# Reshaping a minibinder against a bAvd-like domain

Our target is a bAvd-like domain-containing protein from the Parcubacteria group: MPKRDKFGLHLKVENLCIDVLTIAIDAALAQAIKKKILLYDLRVKVEMLKHLIRLMNELNIIEMKIYIFLEAQLQEISKMATGWIKYLDAEKGVA

We start from this 94-residue minibinder: DNERLRRRLRELFQRFIEALKELLDDDDDEEADEELDELEEEILELLRPLPAGDPDNPPDEVVSLIAKIFRLIRKIFLTVKRARRKEEKKEKKQ

This is the structural model for those sequences.
């Protein structure tokens, strides 16, 4: 694995973490229509982060135990975002 | 009022990112770690009343989600930092 690729991977992971936090806070502050759009984007960013964390484990950058823990936590965040989306659908009656 | 809240949150978030970057430079930076705890708590306290003022925020779940994200990204940043240091030490020993 070239050194440049490892550096780029670390930076991508860090930037996605910042994106995930930013989007979650923005969703709390946004109007209802935008909240749903932001929550779908949050789920996309979480899936991208899960893929990069998996790649870090496949490259032996992080240990299996840490990888399993991080993936589980990211999955929980995705489930919570989905629950928020369902909450928004229930409020409007999903007519 | 919501505009003032947004400005306050952006300011605190920027300080959080700066402190997080300082922690990446030195794992033992207790001042950066302590600052991260304070900033996280302050941000969460600003967000805590939002469900009462915004029916589109599910009760108790917004703060829980954001708190979980805070804890997770700190863990990820530290994990990545330690992995980078390990690789750099291996290369310098040669």
């Amino acid at each position: 694995m070239p050194k440049r690729d490892k550096f780029g991977l670390h930076l991508k992971v860090e930037n996605l973490c910042i994106d995930v936090l930013t989007i979650a806070i923005d969703a709390a502050l946004a109007q209802a229509i935008k909240k749903k759009i932001l929550l779908y984007d949050l789920r996309v960013k979480v899936e991208m982060l899960k893929h990069l964390i998996r790649l870090m484990n496949e490259l032996n950058i992080i240990e299996m135990k840490i990888y399993i823990f991080l993936e589980a936590q990211l999955q929980e965040i995705s489930k919570m975002a989905t629950g928020w989306i369902k909450y928004l659908d229930a409020e409007k009656g999903v007519a | 009022d919501n505009e003032r809240l947004r400005r306050r949150l952006r300011e605190l978030f920027q300080r959080f990112i700066e402190a997080l970057k300082e922690l990446l430079d030195d794992d033992d930076d207790e001042e950066a770690d302590e600052e991260l705890d304070e900033l996280e708590e302050e941000i969460l306290e600003l967000l805590r009343p939002l469900p009462a003022g915004d029916p589109d925020n599910p009760p108790d779940e917004v703060v829980s989600l954001i708190a979980k994200i805070f804890r997770l990204i700190r863990k990820i940043f530290l994990t990545v930092k330690r992995a980078r240091r390990k690789e750099e030490k291996k290369e310098k020993k040669q």

The site is a largely helical face of the target, with hydrophobic side chains among polar and charged ones. The binder meets it with three helices and the loop between helices 2 and 3. Every structure and binding outcome here is predicted by a model, and none is measured. Each round edits the baseline, meaning the best binder so far.

## 1. L9Y + I43S + L65A

Binding-wise, the L9Y + I43S + L65A variant is predicted to be impaired. In helix 3, the binder's Leu65 rests against target Ile77, Met80 and Trp84, whereas alanine reaches only Met80. The new Tyr9 adds contact with target Ile25, and Ser43 gives up a faint one there. The pose also shifts. Lost hydrophobic packing is a plausible cause, but the edits cannot be separated.

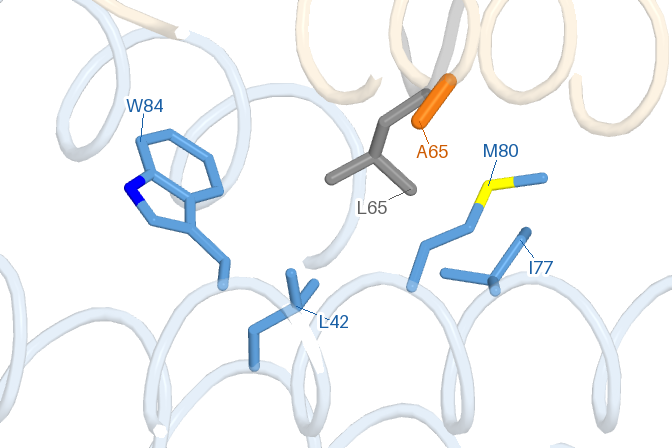
L65A near target Ile77, Met80 and Trp84, with the old side chain gray, the new one orange and target residues blue. Dashes in these pictures mark polar contacts in a single prediction; the text follows the consensus of the predictions, so the two can differ.

## 2. L72T

If L72T is tested, it should come out level with the baseline. Threonine in helix 3 touches the same target residues as leucine: Gln73, Leu74 and Ile77. A smaller, more polar side chain apparently suffices, though we keep leucine.

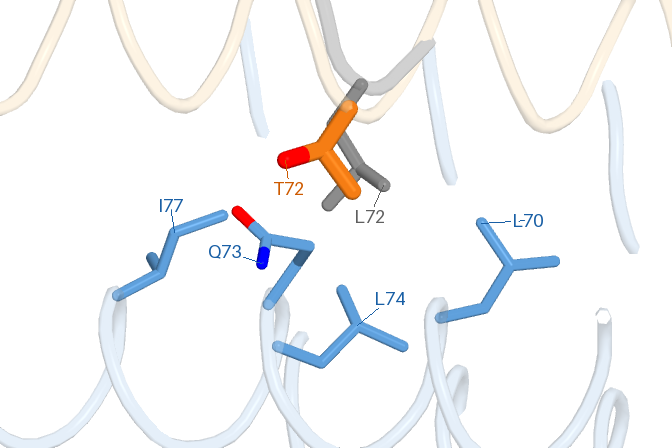
L72T beside target Leu70, Gln73, Leu74 and Ile77.

## 3. L50F + L65A + F70L

L50F + L65A + F70L, compared with the baseline, produces looser predicted binding. The binder's Ala65 again misses target Ile77 and Trp84. Its Phe50 moves from target Ala28 to Leu29, while its Leu70 stays on target Leu21. The loop's Asp54 also loses its salt bridge to target Lys35. Two setbacks now share L65A, which makes it a suspect.

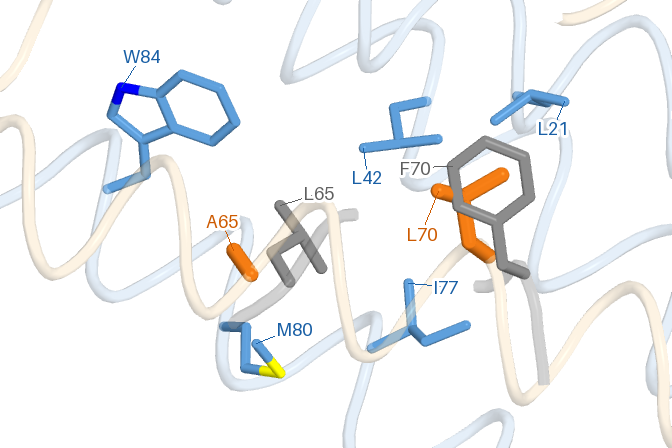
L65A and F70L with target Leu21, Ile77, Met80 and Trp84.

## 4. F70L

The F70L variant is predicted to gain affinity, and it becomes our baseline. Both side chains lie against target Leu21, so the contacts do not explain the gain. Perhaps leucine fits more comfortably than a rigid ring. This also suggests that the previous setback came from L50F, L65A or both.

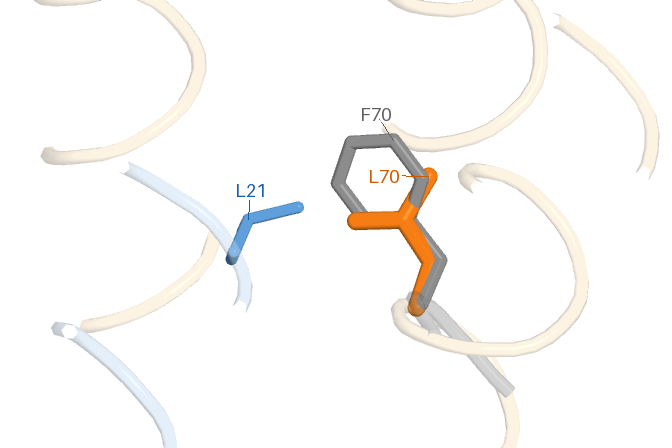
F70L next to target Leu21.

## 5. N57S + L65F + R84E

Built from the new baseline, N57S + L65F + R84E is predicted to be neither stronger nor weaker. The binder's Phe65 keeps leucine's partners and adds target Leu42 and Ala81. Its Ser57 keeps a hydrogen bond to target Lys35 but drops one to the backbone of Ala28. Its Glu84 leaves target His10 and sits near the like-charged Asp5. Gains and losses may cancel, and the baseline stays.

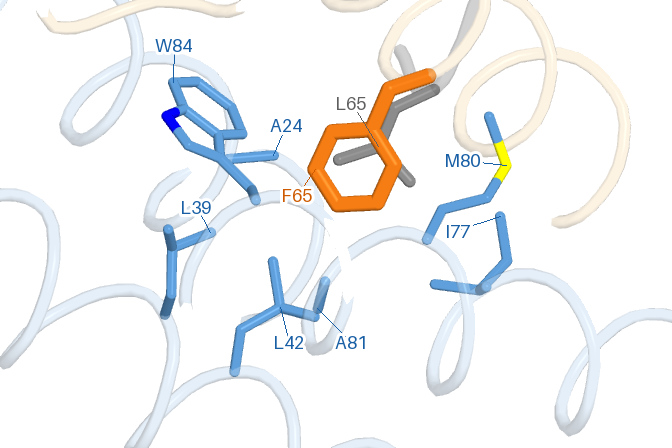
L65F among target Leu42, Ile77, Met80, Ala81 and Trp84.

## 6. L50F + I66A + F77M

Binding-wise, L50F + I66A + F77M is predicted to be severely impaired. The binder's Ile66 packs against target Ala24 and Ile25, and alanine holds neither. Its Met77 keeps target Glu14 but loses Cys17, while position 50 stays on target Leu29. Thinning helix 3's hydrophobic face in two places probably accounts for much of the drop.

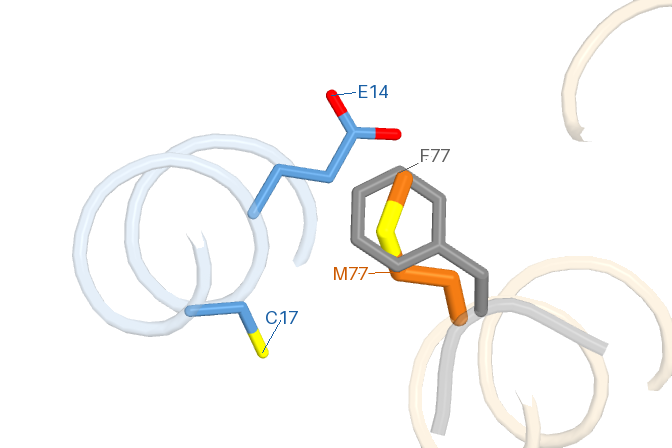
F77M beside target Glu14 and Cys17.

## 7. D56Q + L72N + V80A

If D56Q + L72N + V80A is tested, it should roughly match the baseline, which we keep. In the loop, Gln56 preserves aspartate's contacts and removes a negative charge near target Glu91, with no net benefit. The binder's Asn72 lets go of target Leu74, and its Ala80 touches target His10 and Val13. Position 72 again looks tolerant.

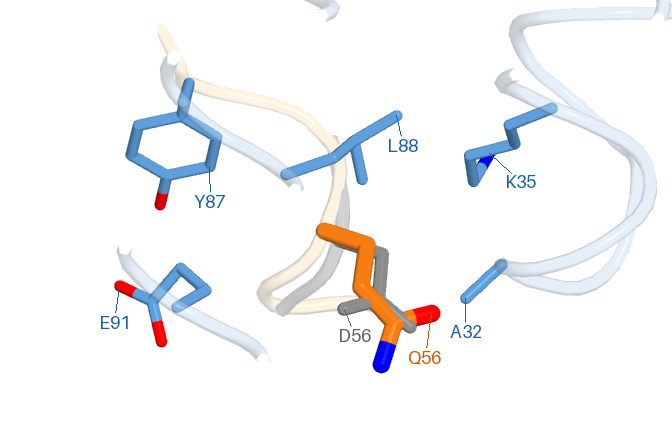
D56Q with target Ala32, Lys35, Tyr87, Leu88 and Glu91.

## 8. N57K + A83L + R84Y

N57K + A83L + R84Y gives looser predicted binding than the baseline. The binder's Asn57 hydrogen-bonds to target Lys35 and the Ala28 backbone. Lysine does neither, and the Asp54 salt bridge from the same loop disappears. A positive charge probably sits poorly near target Lys35. The binder's Leu83 packs against target Ile61 and Ile62, and its Tyr84 stays on target His10, but that is not enough.

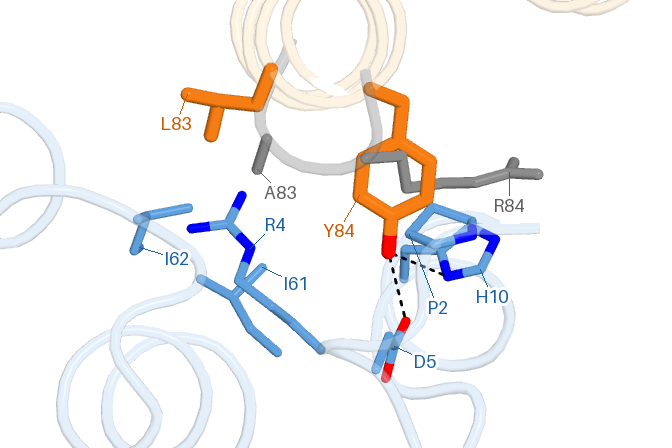
R84Y and A83L near target His10, Ile61 and Ile62.

## 9. N2Y + I69Y + L72M

The N2Y + I69Y + L72M variant is expected to lose affinity. The binder's Tyr69 keeps target Val20, Leu21 and Ile77 and adds a hydrogen bond to the Cys17 backbone. Its Met72 adds target Ile77, while position 2 still only grazes target Leu29. These contacts do not explain the loss, although tyrosine may crowd the interface.

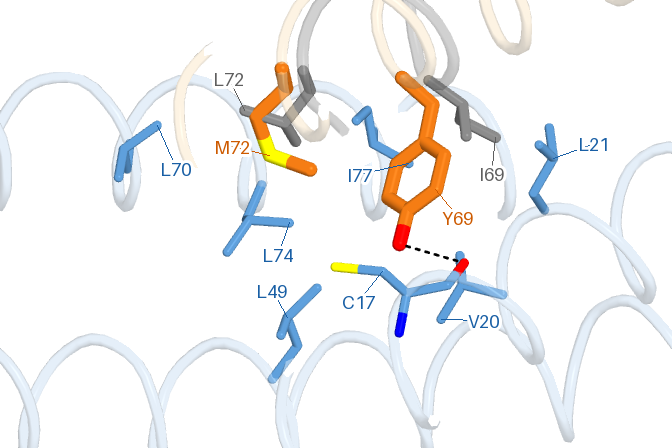
I69Y and L72M with target Cys17, Val20, Leu21, Leu74 and Ile77.

## 10. F13Q + L47V + N57S

Built from the baseline, F13Q + L47V + N57S is predicted to be the stronger binder, and we carry all three edits forward. In helix 1, Phe13 packs against target Leu21 and Ile25. Glutamine keeps Leu21 and hydrogen-bonds to target Thr22, giving that polar side chain a partner. The binder's position 47 has no steady contact before or after, and its Ser57 holds only target Lys35. The new hydrogen bond is an attractive explanation, but it is not tested alone.

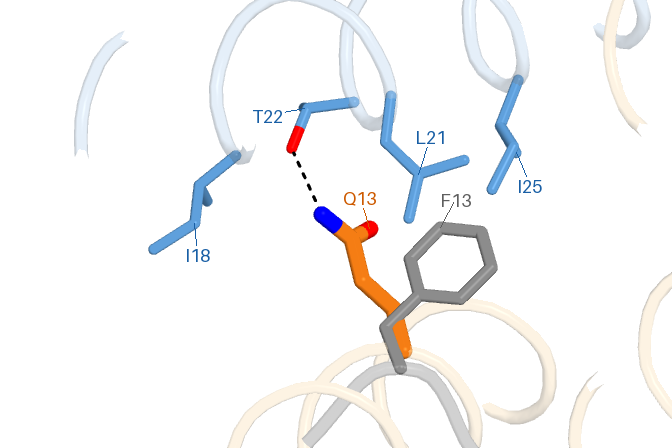
F13Q beside target Ile18, Leu21, Thr22 and Ile25.

## 11. R6K + E45A + L65F

Binding-wise, R6K + E45A + L65F is predicted to be about unchanged, so we set it aside. The binder's Phe65 extends to target Ala24, Leu39, Leu42 and Ala81. Its Lys6 rests on target Leu29 as arginine does, and its position 45 has no steady contact either way. Broader packing does not guarantee a gain.

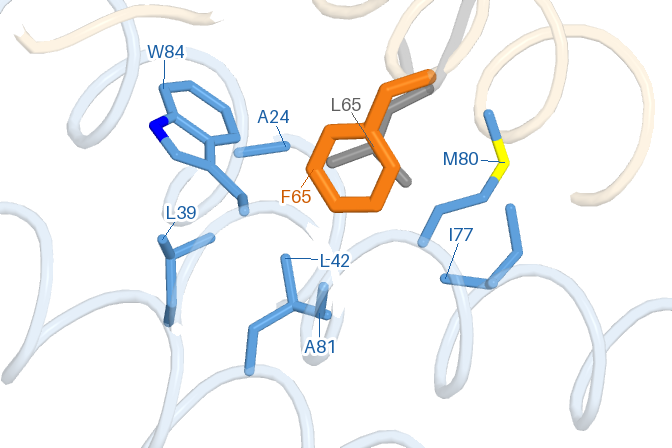
L65F among target Ala24, Leu39, Leu42, Ile77, Met80, Ala81 and Trp84.

## 12. I43E + K75D + R84L

If I43E + K75D + R84L is tested, it should fall behind the baseline. The binder's long Lys75 lies against target Phe69 and Leu70, which aspartate hardly reaches. Its Glu43 puts a charge near hydrophobic target Ile25, while its Leu84 keeps target Phe7 and His10. Both new acids look poorly matched to their surroundings. The salt bridge from binder Arg10 to target Asp26 also goes.

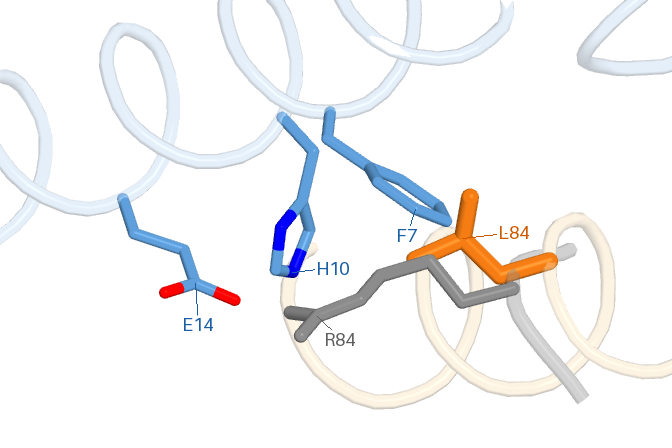
R84L near target Phe7, His10 and Glu14.

## 13. L50V + L65F + I76V

L50V + L65F + I76V produces predicted binding equivalent to the baseline, and is not kept. The binder's Phe65 again spreads across its hydrophobic pocket. Its Val50 keeps target Leu29 but loses Ala28, and its Val76 still meets target Cys17 and Leu70. The trimming may be harmless, or it may offset a benefit from the ring.

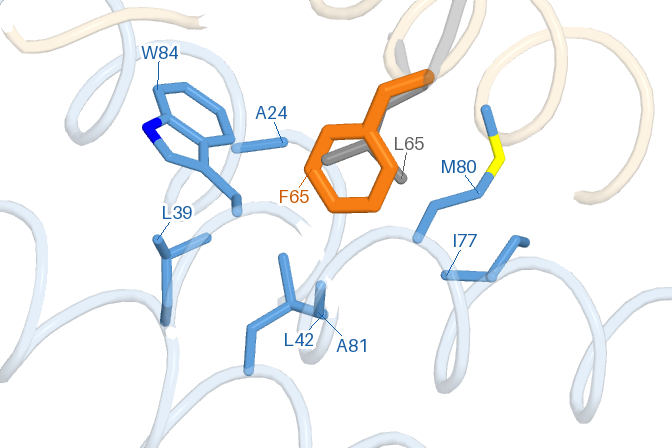
L65F with target Ala24, Leu39, Leu42, Ile77, Met80, Ala81 and Trp84.

## 14. I69T

The I69T variant is expected to keep its affinity. Threonine, branched like isoleucine, stays against target Val20 and Leu21 but loses Ile77. That contact seems dispensable at this position. With no gain, isoleucine stays.

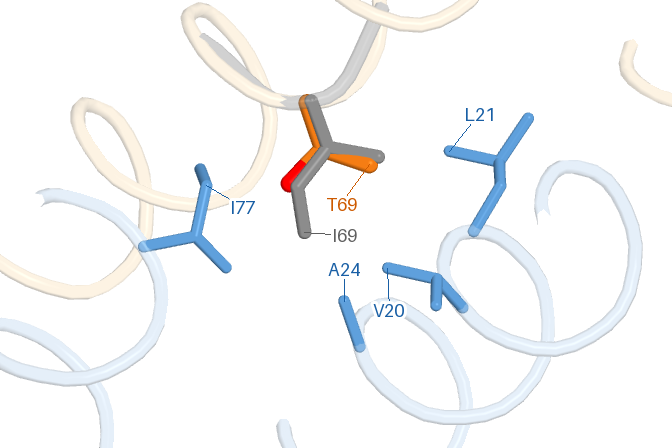
I69T beside target Val20, Leu21, Ala24 and Ile77.

## 15. Q13T + F16A + E91R

Built from the baseline, Q13T + F16A + E91R is predicted to be by far the weaker binder. The binder's Thr13 touches target Ile25 but loses Leu21 and the hydrogen bond to Thr22, probably for lack of reach. Its Ala16 gives up a light touch on target Leu21. The charge reversal at binder position 91 removes a salt bridge to target Lys3, and the bridge to target Asp26 goes too. Any of these could contribute.

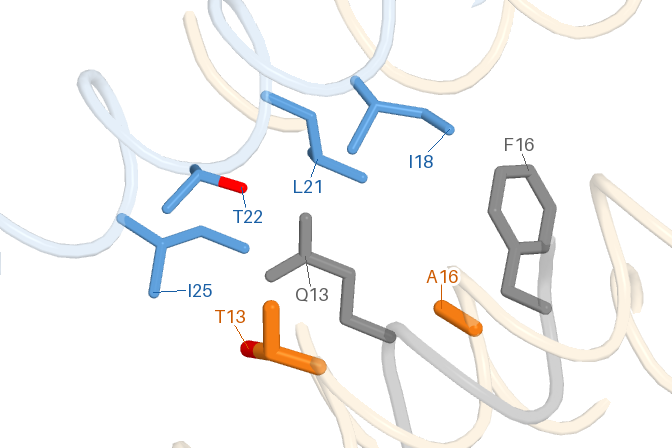
Q13T and F16A with target Ile18, Leu21, Thr22 and Ile25.

## 16. L9F + I73F + K75R

Binding-wise, L9F + I73F + K75R is predicted to be impaired. The binder's Leu9 sits on target Ile25 and Leu29. Phenylalanine leaves Leu29 for target Leu21 and Thr22, where the binder's Gln13 loses its packing, so the ring may displace a useful neighbor. The binder's Phe73 adds target Ile18, and its Arg75 loses target Leu70. The bridge to target Asp26 is lost again.

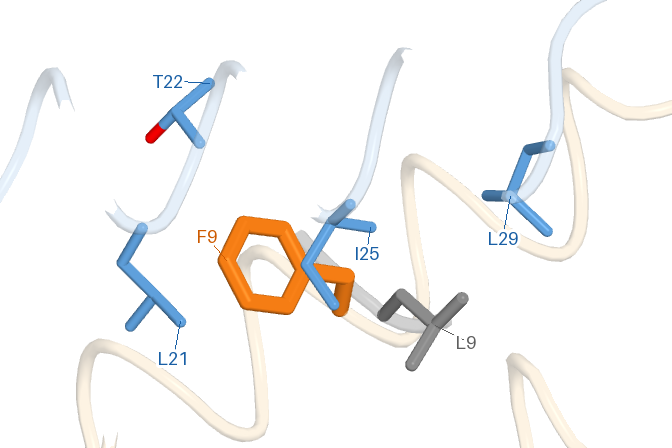
L9F near target Leu21, Thr22, Ile25 and Leu29.

## 17. F16W + I17F + L70S

If F16W + I17F + L70S is tested, it should trail the baseline. In helix 1, Trp16 and Phe17 both pack against target Leu21, but helix 3's Ser70 loses its hold on that residue. The binder's Leu50 and Arg10 lose their target contacts as well. The larger rings may disturb the fit, or serine may be too small and polar to replace leucine.

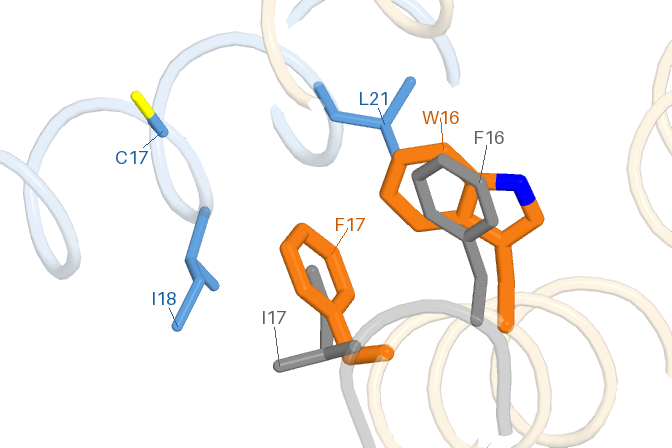
I17F and F16W beside target Cys17, Ile18 and Leu21.

## 18. P51V + E61L + L65F

P51V + E61L + L65F produces tighter predicted binding and becomes the baseline. Where the binder's Pro51 has no steady contact, valine meets target Ala28. Its Glu61 only brushes target Met80, whereas leucine packs against Trp84. Its Phe65 fills the same pocket as before. Since L65F appears in three level rounds, the gain probably needs one or both of its new companions.

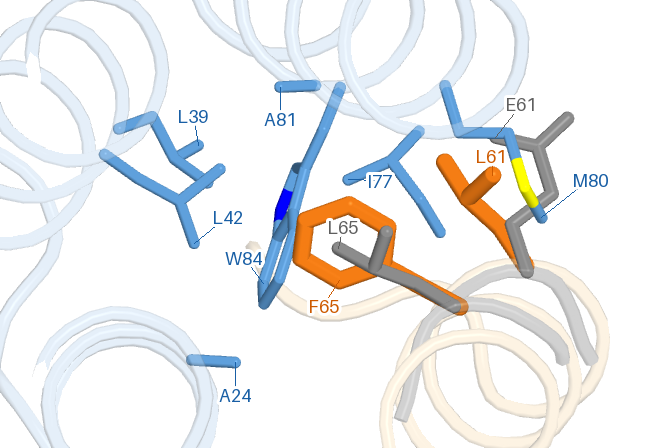
L65F and E61L with target Leu42, Ile77, Met80, Ala81 and Trp84.

## What the target wants

The best design carries F13Q + L47V + P51V + N57S + E61L + L65F + F70L. It is predicted to bind far better than the start, with a confidently modelled interface.

Here is its sequence: DNERLRRRLRELQQRFIEALKELLDDDDDEEADEELDELEEEILELVRPLVAGDPDSPPDLVVSFIAKILRLIRKIFLTVKRARRKEEKKEKKQ

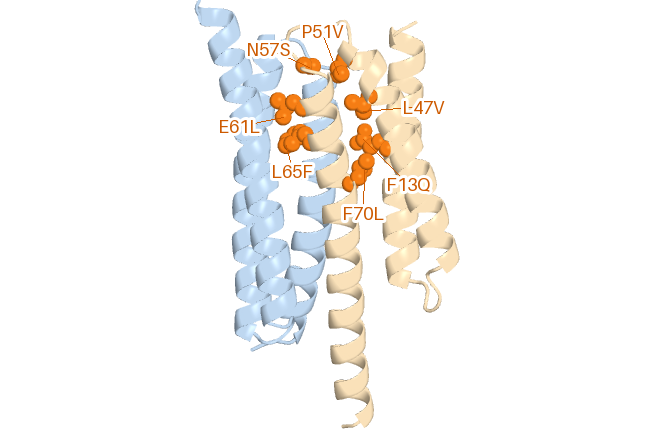
The final complex, with the target pale blue, the binder pale orange and side chains that differ from the start as orange spheres.

The predictions favor a hydrophobic face on the binder's helix 3. Position 65 suits leucine or phenylalanine against target Ile77, Met80 and Trp84, with Leu61 alongside. Binder position 70 prefers leucine to phenylalanine against target Leu21, the only gain traced to a single edit. The binder's Ile66 and Phe77 look worth keeping, while positions 69 and 72 each accept threonine.

Around that face, the predictions favor polar partners with the right reach and charge. Binder Gln13 pairs with target Thr22, binder Arg10 with target Asp26, and binder Asp54 and Ser57 with target Lys35. In helix 2, Leu50 and Val51 provide modest hydrophobic cover for target Leu29 and Ala28.

What to avoid is less certain, because every setback involves several edits. The predictions caution against alanine at binder positions 65 and 66, lysine at 57, aspartate at 75, and aromatic rings at 9, 50 and 69. Above all, they favor side chains that fit without disturbing their neighbors over those that simply touch more of the target.